# Binding the N-terminal tail and sheet of a glycine cleavage H protein

The most distinctive residue of this site was the methionine that opens the target chain, held in the starting model between a strand, a loop and the helix of the binder. The target was the glycine cleavage system H protein from Chitinophaga, and the binder was a 65-residue miniprotein. The structures and binding effects described here may look reasonable, but all were computed and none was measured.

Target sequence: MKILPVSRPRISFTPNHEWIDFNGSVGFVGISAYRLRGIESITTIKWYNPKGIVDKGTVIAEIHTSDQIIPLLAPVSCKYLGQNQKLSGNLNLILESPQDKGWLFFVTPLKFYNQEPLLSPESYQRVIRAEMTSKLS

Starting binder sequence: QFNDSNFYFLSAKRIMKIDNLILYRVLIEDKKTGKIYTRYQLVEYDDDDFTEEEIIAALKKFYEQ

Modelled complex:
Amino acid sequence: MKILPVSRPRISFTPNHEWIDFNGSVGFVGISAYRLRGIESITTIKWYNPKGIVDKGTVIAEIHTSDQIIPLLAPVSCKYLGQNQKLSGNLNLILESPQDKGWLFFVTPLKFYNQEPLLSPESYQRVIRAEMTSKLS
Amino acid sequence: QFNDSNFYFLSAKRIMKIDNLILYRVLIEDKKTGKIYTRYQLVEYDDDDFTEEEIIAALKKFYEQ
């Protein structure tokens, strides 16, 4: 019996607005509340269901909303484990609780994932503030 | 990080099996606050007939390091 390595408990973000919440040997992945702002409904999710190990940036799913399609990317190199079963029949959880109950899929990071930079919550706030400022210019 | 001197390991329930990996949902209690946390732990092995007590004992040993 071999217990797999654990990640430091933390939430991190990508510049593409994915978040990953590390908990033990796994990370839960979703989309930030900022990215989902102004979206009225989620119509469907197109799951690609990759088998096994995927590279950072691999498309895991497409989230089809009322007015746009949001690609959901692997935030780190990882083994894909599966999707949130509670979303079956209740896609609205994504909008109601985007950074908690509305998580989309979960992974186990490869042992070298610490070499793939992620944004802290503080750094992510700076990214979204800069994004909002550039829209005004 | 965590060590077993700070937590009680309350349970370890098997959630799923993926290839040679088994995912456990582990409940731990913070000794100081009494707060209960859920931890998700992957375990690699060839045989899945380990008892809950054996899994908890292995987790305690792992978190002591």

The binder's third strand ran through the middle of the interface, with Tyr40, Leu42 and Glu44 pairing backbone to backbone with target Ser25, Leu4 and Lys2, respectively. Its helix covered Met1 and Ile3 of the target's tail, while its first two strands met Lys79, Leu81 and Phe106 on the target's sheet. Each mutant carried one or two swaps and was compared with its parent, the best design up to that point.

## Target Met1 and the hydrophobic face of the sheet

The first mutant changed binder Phe50 to Tyr, and the modelled interaction got stronger. From its loop, the phenylalanine had rested against target Met1. Tyrosine kept that contact and added a hydrogen bond to the Met1 backbone, while binder Ala58 picked up a contact with target Ile3. A hydroxyl is a reasonable partner for the exposed backbone at a chain end, although this comparison did not establish the new bond as the cause of the gain. Tyr50 was carried forward.

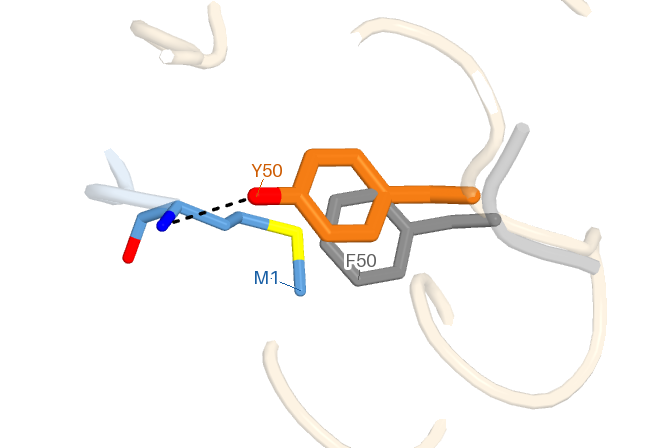
Binder Phe50 to Tyr beside target Met1, with the old side chain in gray, the new one in orange and the target in blue. Dashes in these pictures mark polar contacts in a single prediction; a bond that most other predictions lack is treated as absent in the text.

Swapping Ile18 to Trp, in the binder's first strand, was predicted to destabilize the complex severely. Isoleucine had lain against target Leu81, a natural pairing of aliphatic side chains. With tryptophan the binder could not be placed reliably, so there were no new contacts to inspect. The likeliest reading was that an indole was too bulky for this spot, and Ile18 stayed.

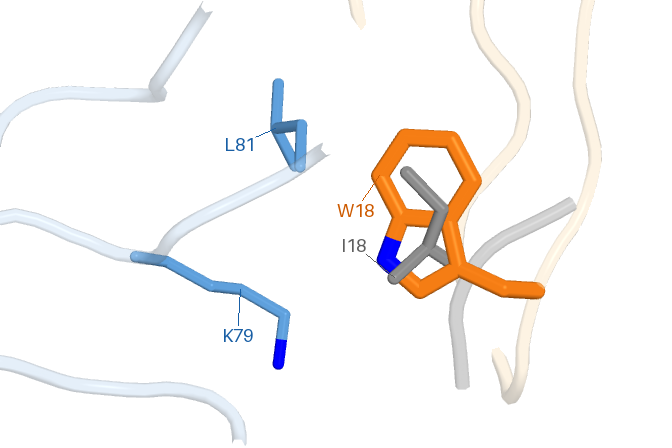
Binder Ile18 to Trp, overlaid on the parent's pose, with target Lys79 and Leu81.

A mutant combining binder Leu23 to Lys with Ala58 to Arg ranked far lower. In the parent, Leu23 on the second strand touched target Phe106, and Ala58 on the helix touched target Met1 and Ile3. The mutant gave no dependable binding arrangement. Both swaps put a long, charged side chain into a greasy contact, so either could have been responsible, and neither was kept.

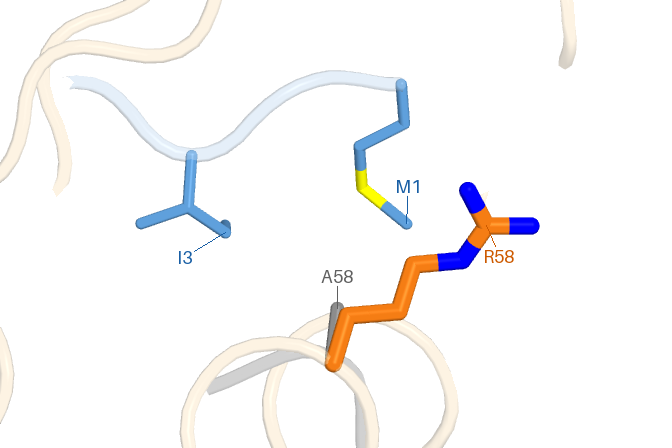
Binder Ala58 to Arg, superimposed on the parent's pose, with target Met1 and Ile3.

With binder Leu42 to Phe and Phe62 to Val together, the modelled interaction became much weaker. Leu42 had occupied the center of the interface, among target Leu4, Ser25, Val26 and Thr108, while Phe62 on the helix covered target Ile3 and Val6. The position of the mutant on the target was uncertain. Crowding at the center and lost coverage of the tail were both plausible, but this pair could not separate them. The parent stood.

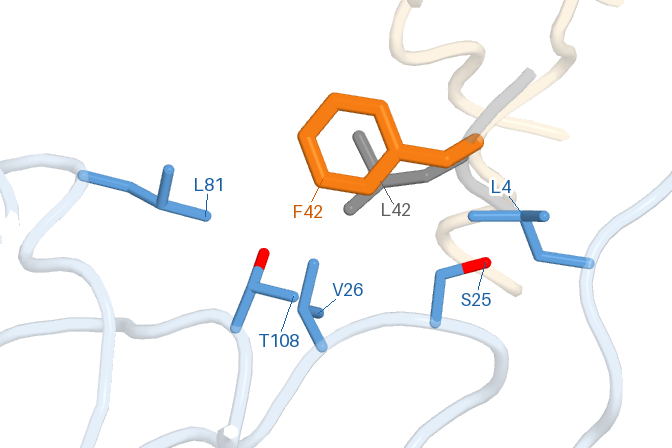
Binder Leu42 to Phe among target Leu4, Ser25, Val26, Leu81 and Thr108.

The single swap of binder Ala58 to Val was predicted to be harmful. Valine touched target Met1 and Ile3 just as alanine had, and binder Glu44 even gained a contact with target Lys2, so the contacts did not explain the loss. Perhaps the helix sat too close to the tail for anything larger, and a beta-branched residue also suits a helix less well than alanine does. Ala58 was retained.

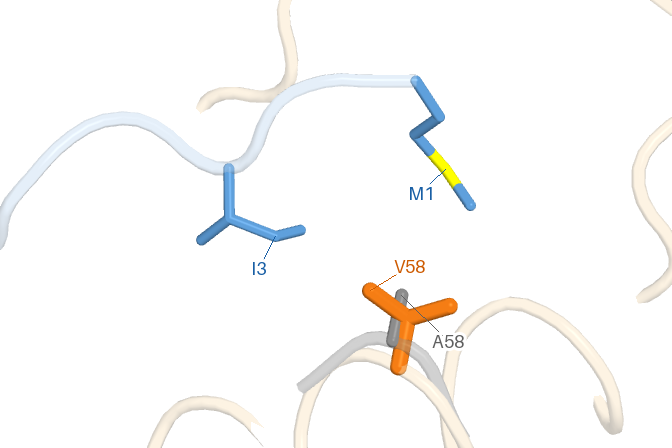
Binder Ala58 to Val next to target Met1 and Ile3.

Changing binder Tyr50 to Met left the ranking about where it was. Methionine still lay against target Met1 but made no hydrogen bond to its backbone. Binder Ile55 also lost touch with target Met1, as did binder Ala58 with target Ile3. The hydrogen bond therefore looked dispensable, possibly because a flexible side chain could compensate by fitting closely around Met1. With nothing gained, the parent kept Tyr50.

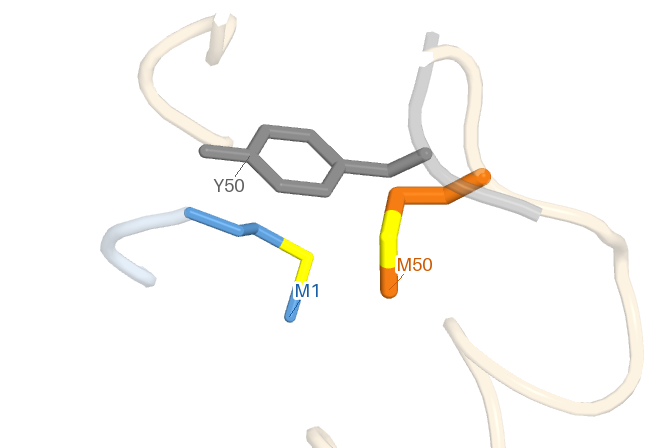
Binder Tyr50 to Met beside target Met1.

## The paired strand and its neighbors

Binder Ile18 to Val and Glu44 to Gln, made together, were predicted to be harmless but brought no advantage. Valine still reached target Leu81, and glutamine preserved the backbone hydrogen bond to target Lys2. That seemed chemically sensible, since valine is a slightly shorter isoleucine and a bond between main chains needs no side-chain charge. Neither swap was adopted.

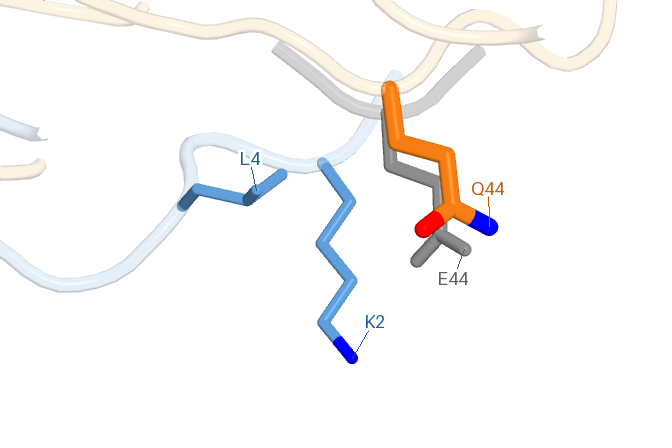
Binder Glu44 to Gln alongside target Lys2 and Leu4.

Pairing binder Leu23 to Phe with Ile55 to Val was predicted to be very harmful. Leu23 had met target Phe106, and Ile55 on the helix had helped enclose target Met1. No trustworthy model of the mutant complex emerged. A rigid ring may have fitted poorly against the sheet, or the shorter valine may have left Met1 less well covered. Both swaps were discarded.

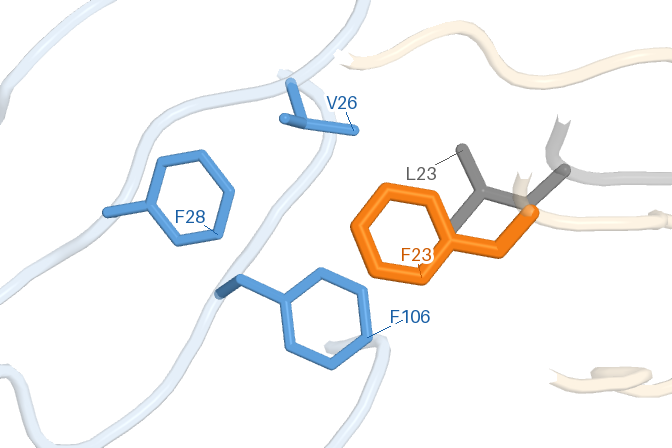
Binder Leu23 to Phe near target Val26, Phe28 and Phe106.

Binder Leu42 to Phe then appeared on its own, and it ranked lower than the parent. The backbone hydrogen bonds to target Leu4 and Ser25 survived, but the ring touched target Leu81 where leucine had touched Val26. Its neighbors shifted too: binder Met16 replaced Ile18 against target Leu81, binder Leu23 moved from target Phe106 to Val26, and binder Leu21 lost target Lys79. The ring apparently disturbed the surrounding packing, and Leu42 stayed. Because the loss was milder than in the earlier double mutant, Phe62 to Val had probably added to the damage there.

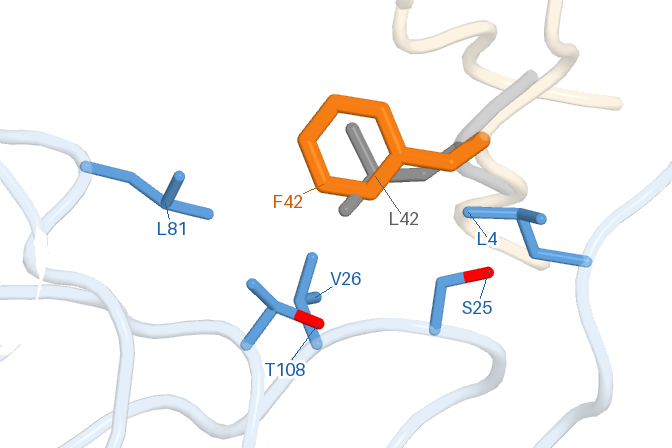
Binder Leu42 to Phe as a single swap, with target Leu4, Ser25, Val26, Leu81 and Thr108.

The combination of binder Ile18 to Met and Ala58 to Trp was predicted to destabilize the complex greatly. The original residues had contacted target Leu81 and the Met1 and Ile3 pair, respectively, but the mutant could not be docked with any certainty. Tryptophan in place of a closely held alanine was the obvious suspect, given the result with valine, although the methionine could not be cleared. The parent was unchanged.

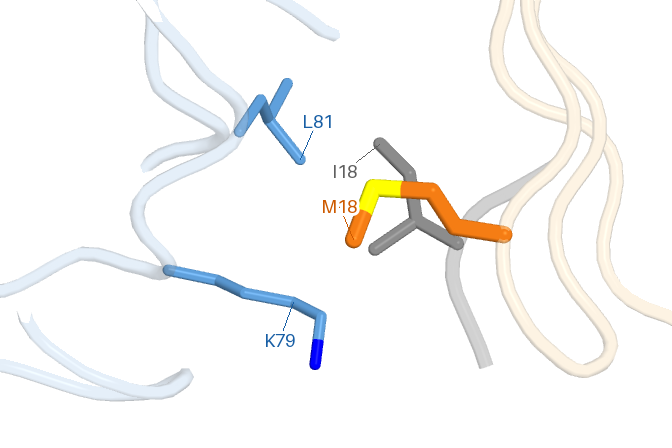
Binder Ile18 to Met, overlaid on the parent's pose, with target Lys79 and Leu81.

When binder Ile22 to Leu was combined with Thr38 to Ile, the mutant ranked higher. Position 22, on the second strand, made no lasting contact with the target in either form. Position 38, on the third, kept its backbone hydrogen bond to target Asn23. The contacts thus offered no explanation. Better packing within the binder may have steadied its sheet, but neither swap could be credited separately. Both passed into the new parent.

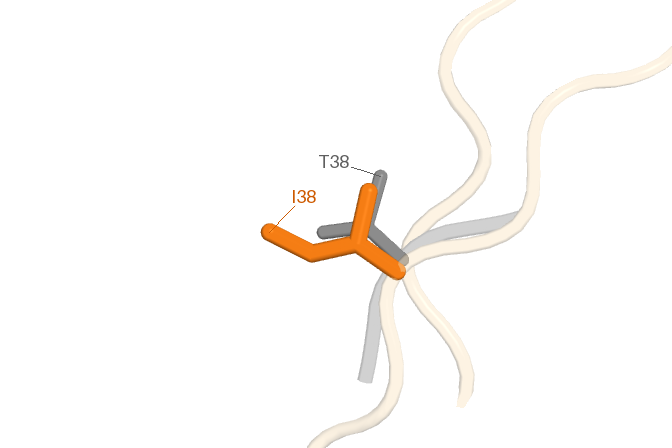
Binder Thr38 to Ile, with no target residue near enough to be drawn.

Trimming binder Gln41 to Ala weakened the modelled interaction. In this parent the third-strand glutamine only grazed target Ile3, Val6 and Ser25, though in the starting model it had hydrogen-bonded to Ser25 and the Leu4 backbone. Alanine merely brushed Ser25. Elsewhere, binder Tyr40 lost its backbone bond to target Asn23, and binder Val43 and Ala58 lost contacts with the tail. New contacts, including a salt bridge from binder Glu44 to target Lys2, evidently did not compensate. Glutamine probably helped to seat the tail against the strand, and it was kept.

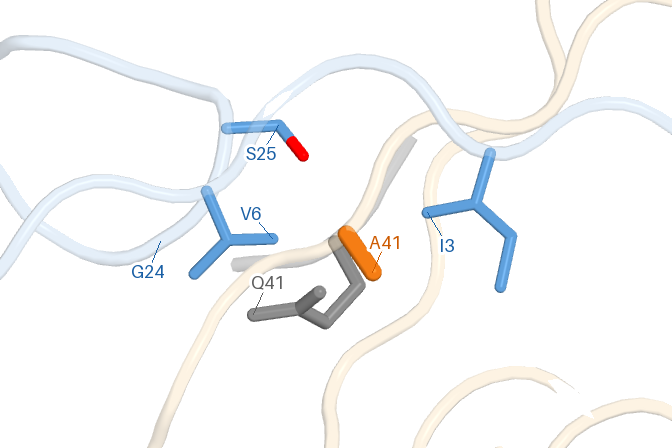
Binder Gln41 to Ala with target Ile3, Val6, Gly24 and Ser25.

Binder Leu42 to Asn together with Leu59 to Met was predicted to destabilize the complex. Asparagine kept the backbone pairing and formed hydrogen bonds to target Ser25 and Thr108, but gave up leucine's packing against Val26 and Thr108. Methionine on the helix still touched target Ile3, although binder Val43 and Ala58 no longer did, and binder Leu23 again slid from target Phe106 to Val26. The new polar bonds may have been a poor exchange for buried hydrocarbon, but the methionine could also have contributed. Neither swap went forward.

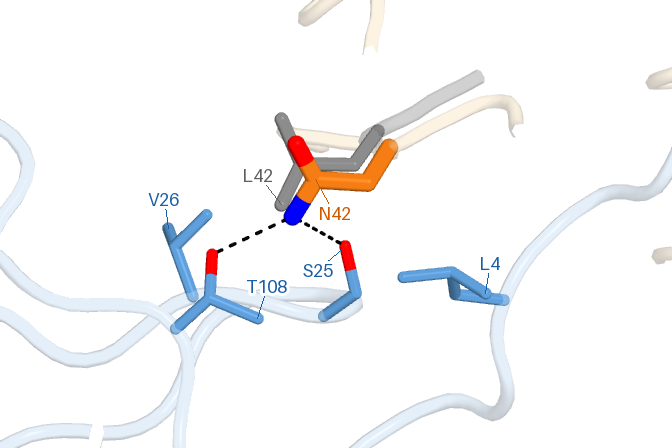
Binder Leu42 to Asn among target Leu4, Ser25, Val26 and Thr108.

## Around target Ile3 and Val6

The mutant with binder Leu59 to Tyr ranked far below the parent. Leucine had pressed on target Ile3, whereas tyrosine left it for target Val6 and Gly24. Binder Ala58 also lost target Met1, while binder Glu44 gained a contact with target Lys2. The ring seemed too large for the space beside Ile3, and reaching elsewhere may have loosened the helix's hold on the tail. Leu59 remained.

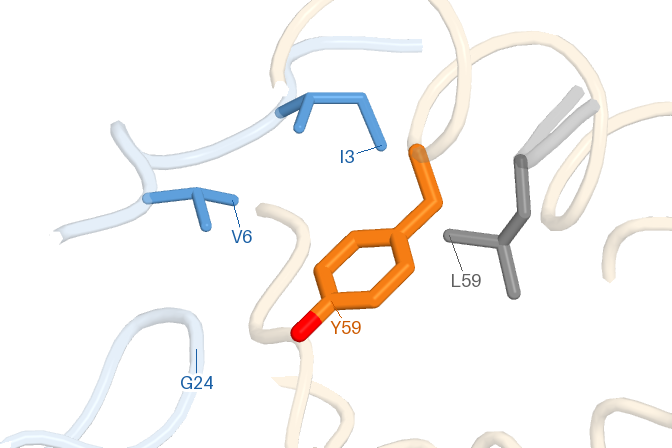
Binder Leu59 to Tyr with target Ile3, Val6 and Gly24.

Swapping binder Asp4 to Tyr along with Arg39 to Met was predicted to be helpful. Asp4, in the binder's opening loop, had no consistent partner, whereas tyrosine settled against target Val6. On the third strand, Arg39 had only skimmed target Pro9, Asn23 and Gly24, and methionine made similarly faint contact with Val6, Asn23 and Gly24. Binder Tyr40 lost its backbone bond to target Asn23, and binder Val43 and Ala58 lost target Ile3. Replacing charged residues with more hydrophobic ones near Val6 plausibly outweighed those losses, though the share of each swap was unknown. Both were carried forward.

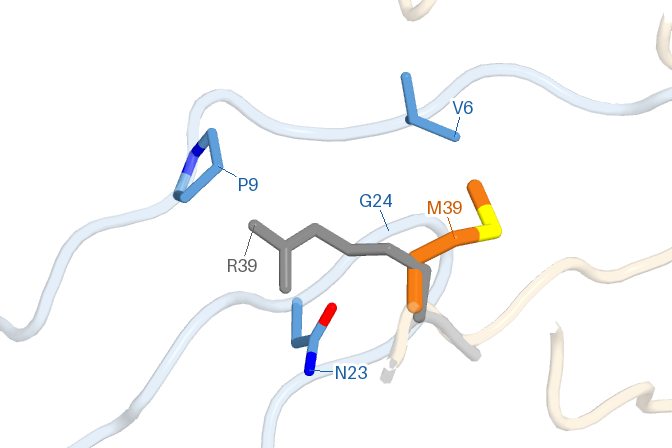
Binder Arg39 to Met near target Val6, Pro9, Asn23 and Gly24.

Binder Asp19 to Gly with Phe62 to Tyr left the modelled interaction essentially unchanged. Glycine removed a loop's salt bridge to target Lys79, while tyrosine covered target Ile3 as phenylalanine had. Binder Ile18, Met39 and Tyr63 gained contacts with target Phe106, Gly24 and Val6, respectively, and binder Phe2 lost Val6. Either the salt bridge was worth little, as is common for exposed ones, or the other changes offset its loss. The parent was retained.

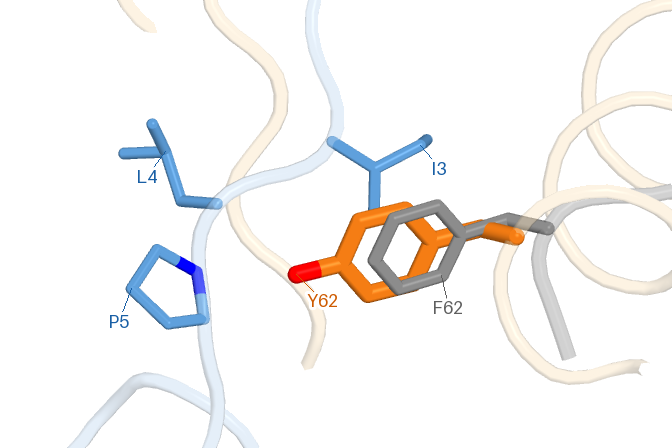
Binder Phe62 to Tyr beside target Ile3, Leu4 and Pro5.

## The whole interface

The best design carried Phe50 to Tyr, Ile22 to Leu, Thr38 to Ile, Asp4 to Tyr and Arg39 to Met. It ranked far higher than the starting binder, and its interface was predicted with confidence.

Final binder sequence: QFNYSNFYFLSAKRIMKIDNLLLYRVLIEDKKTGKIYIMYQLVEYDDDDYTEEEIIAALKKFYEQ

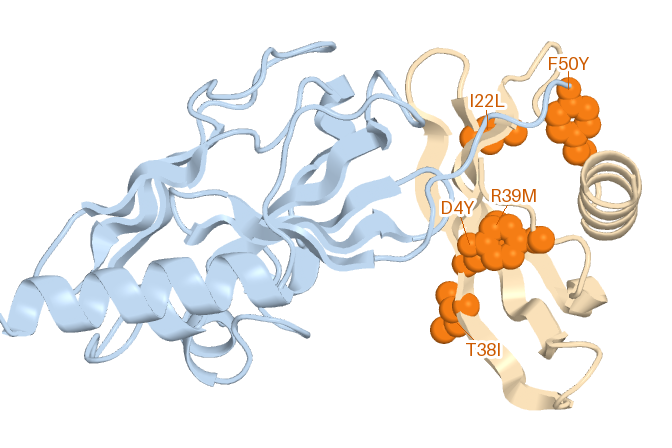
The whole final complex, with the target in pale blue, the binder in pale orange and the side chains that differ from the start as orange spheres.

The predictions favored a binder whose strand paired with target Lys2, Leu4 and Ser25, flanked by closely sized hydrophobic side chains. On that strand they favored leucine at position 42 and glutamine at 41, with Tyr40, which was never varied, lying over target Val26 and Phe28. Against target Leu81 and Phe106, medium aliphatic residues suited binder positions 18 and 23. Around target Met1 and Ile3, the preferred binder residues were tyrosine or methionine at 50, a small alanine at 58, leucine at 59 and probably an aromatic ring at 62. Tyr4 and Met39 near target Val6 were favored as a pair, as were Leu22 and Ile38.

The predictions argued most clearly against extra bulk at binder positions 18, 42, 58 and 59, and against cutting back Gln41. On the less direct evidence of paired swaps, they also disfavored charged or polar side chains in the hydrophobic contacts at 23, 42 and 58. Overall, a close fit around the paired strand appeared to matter more in these models than added side-chain hydrogen bonds or salt bridges.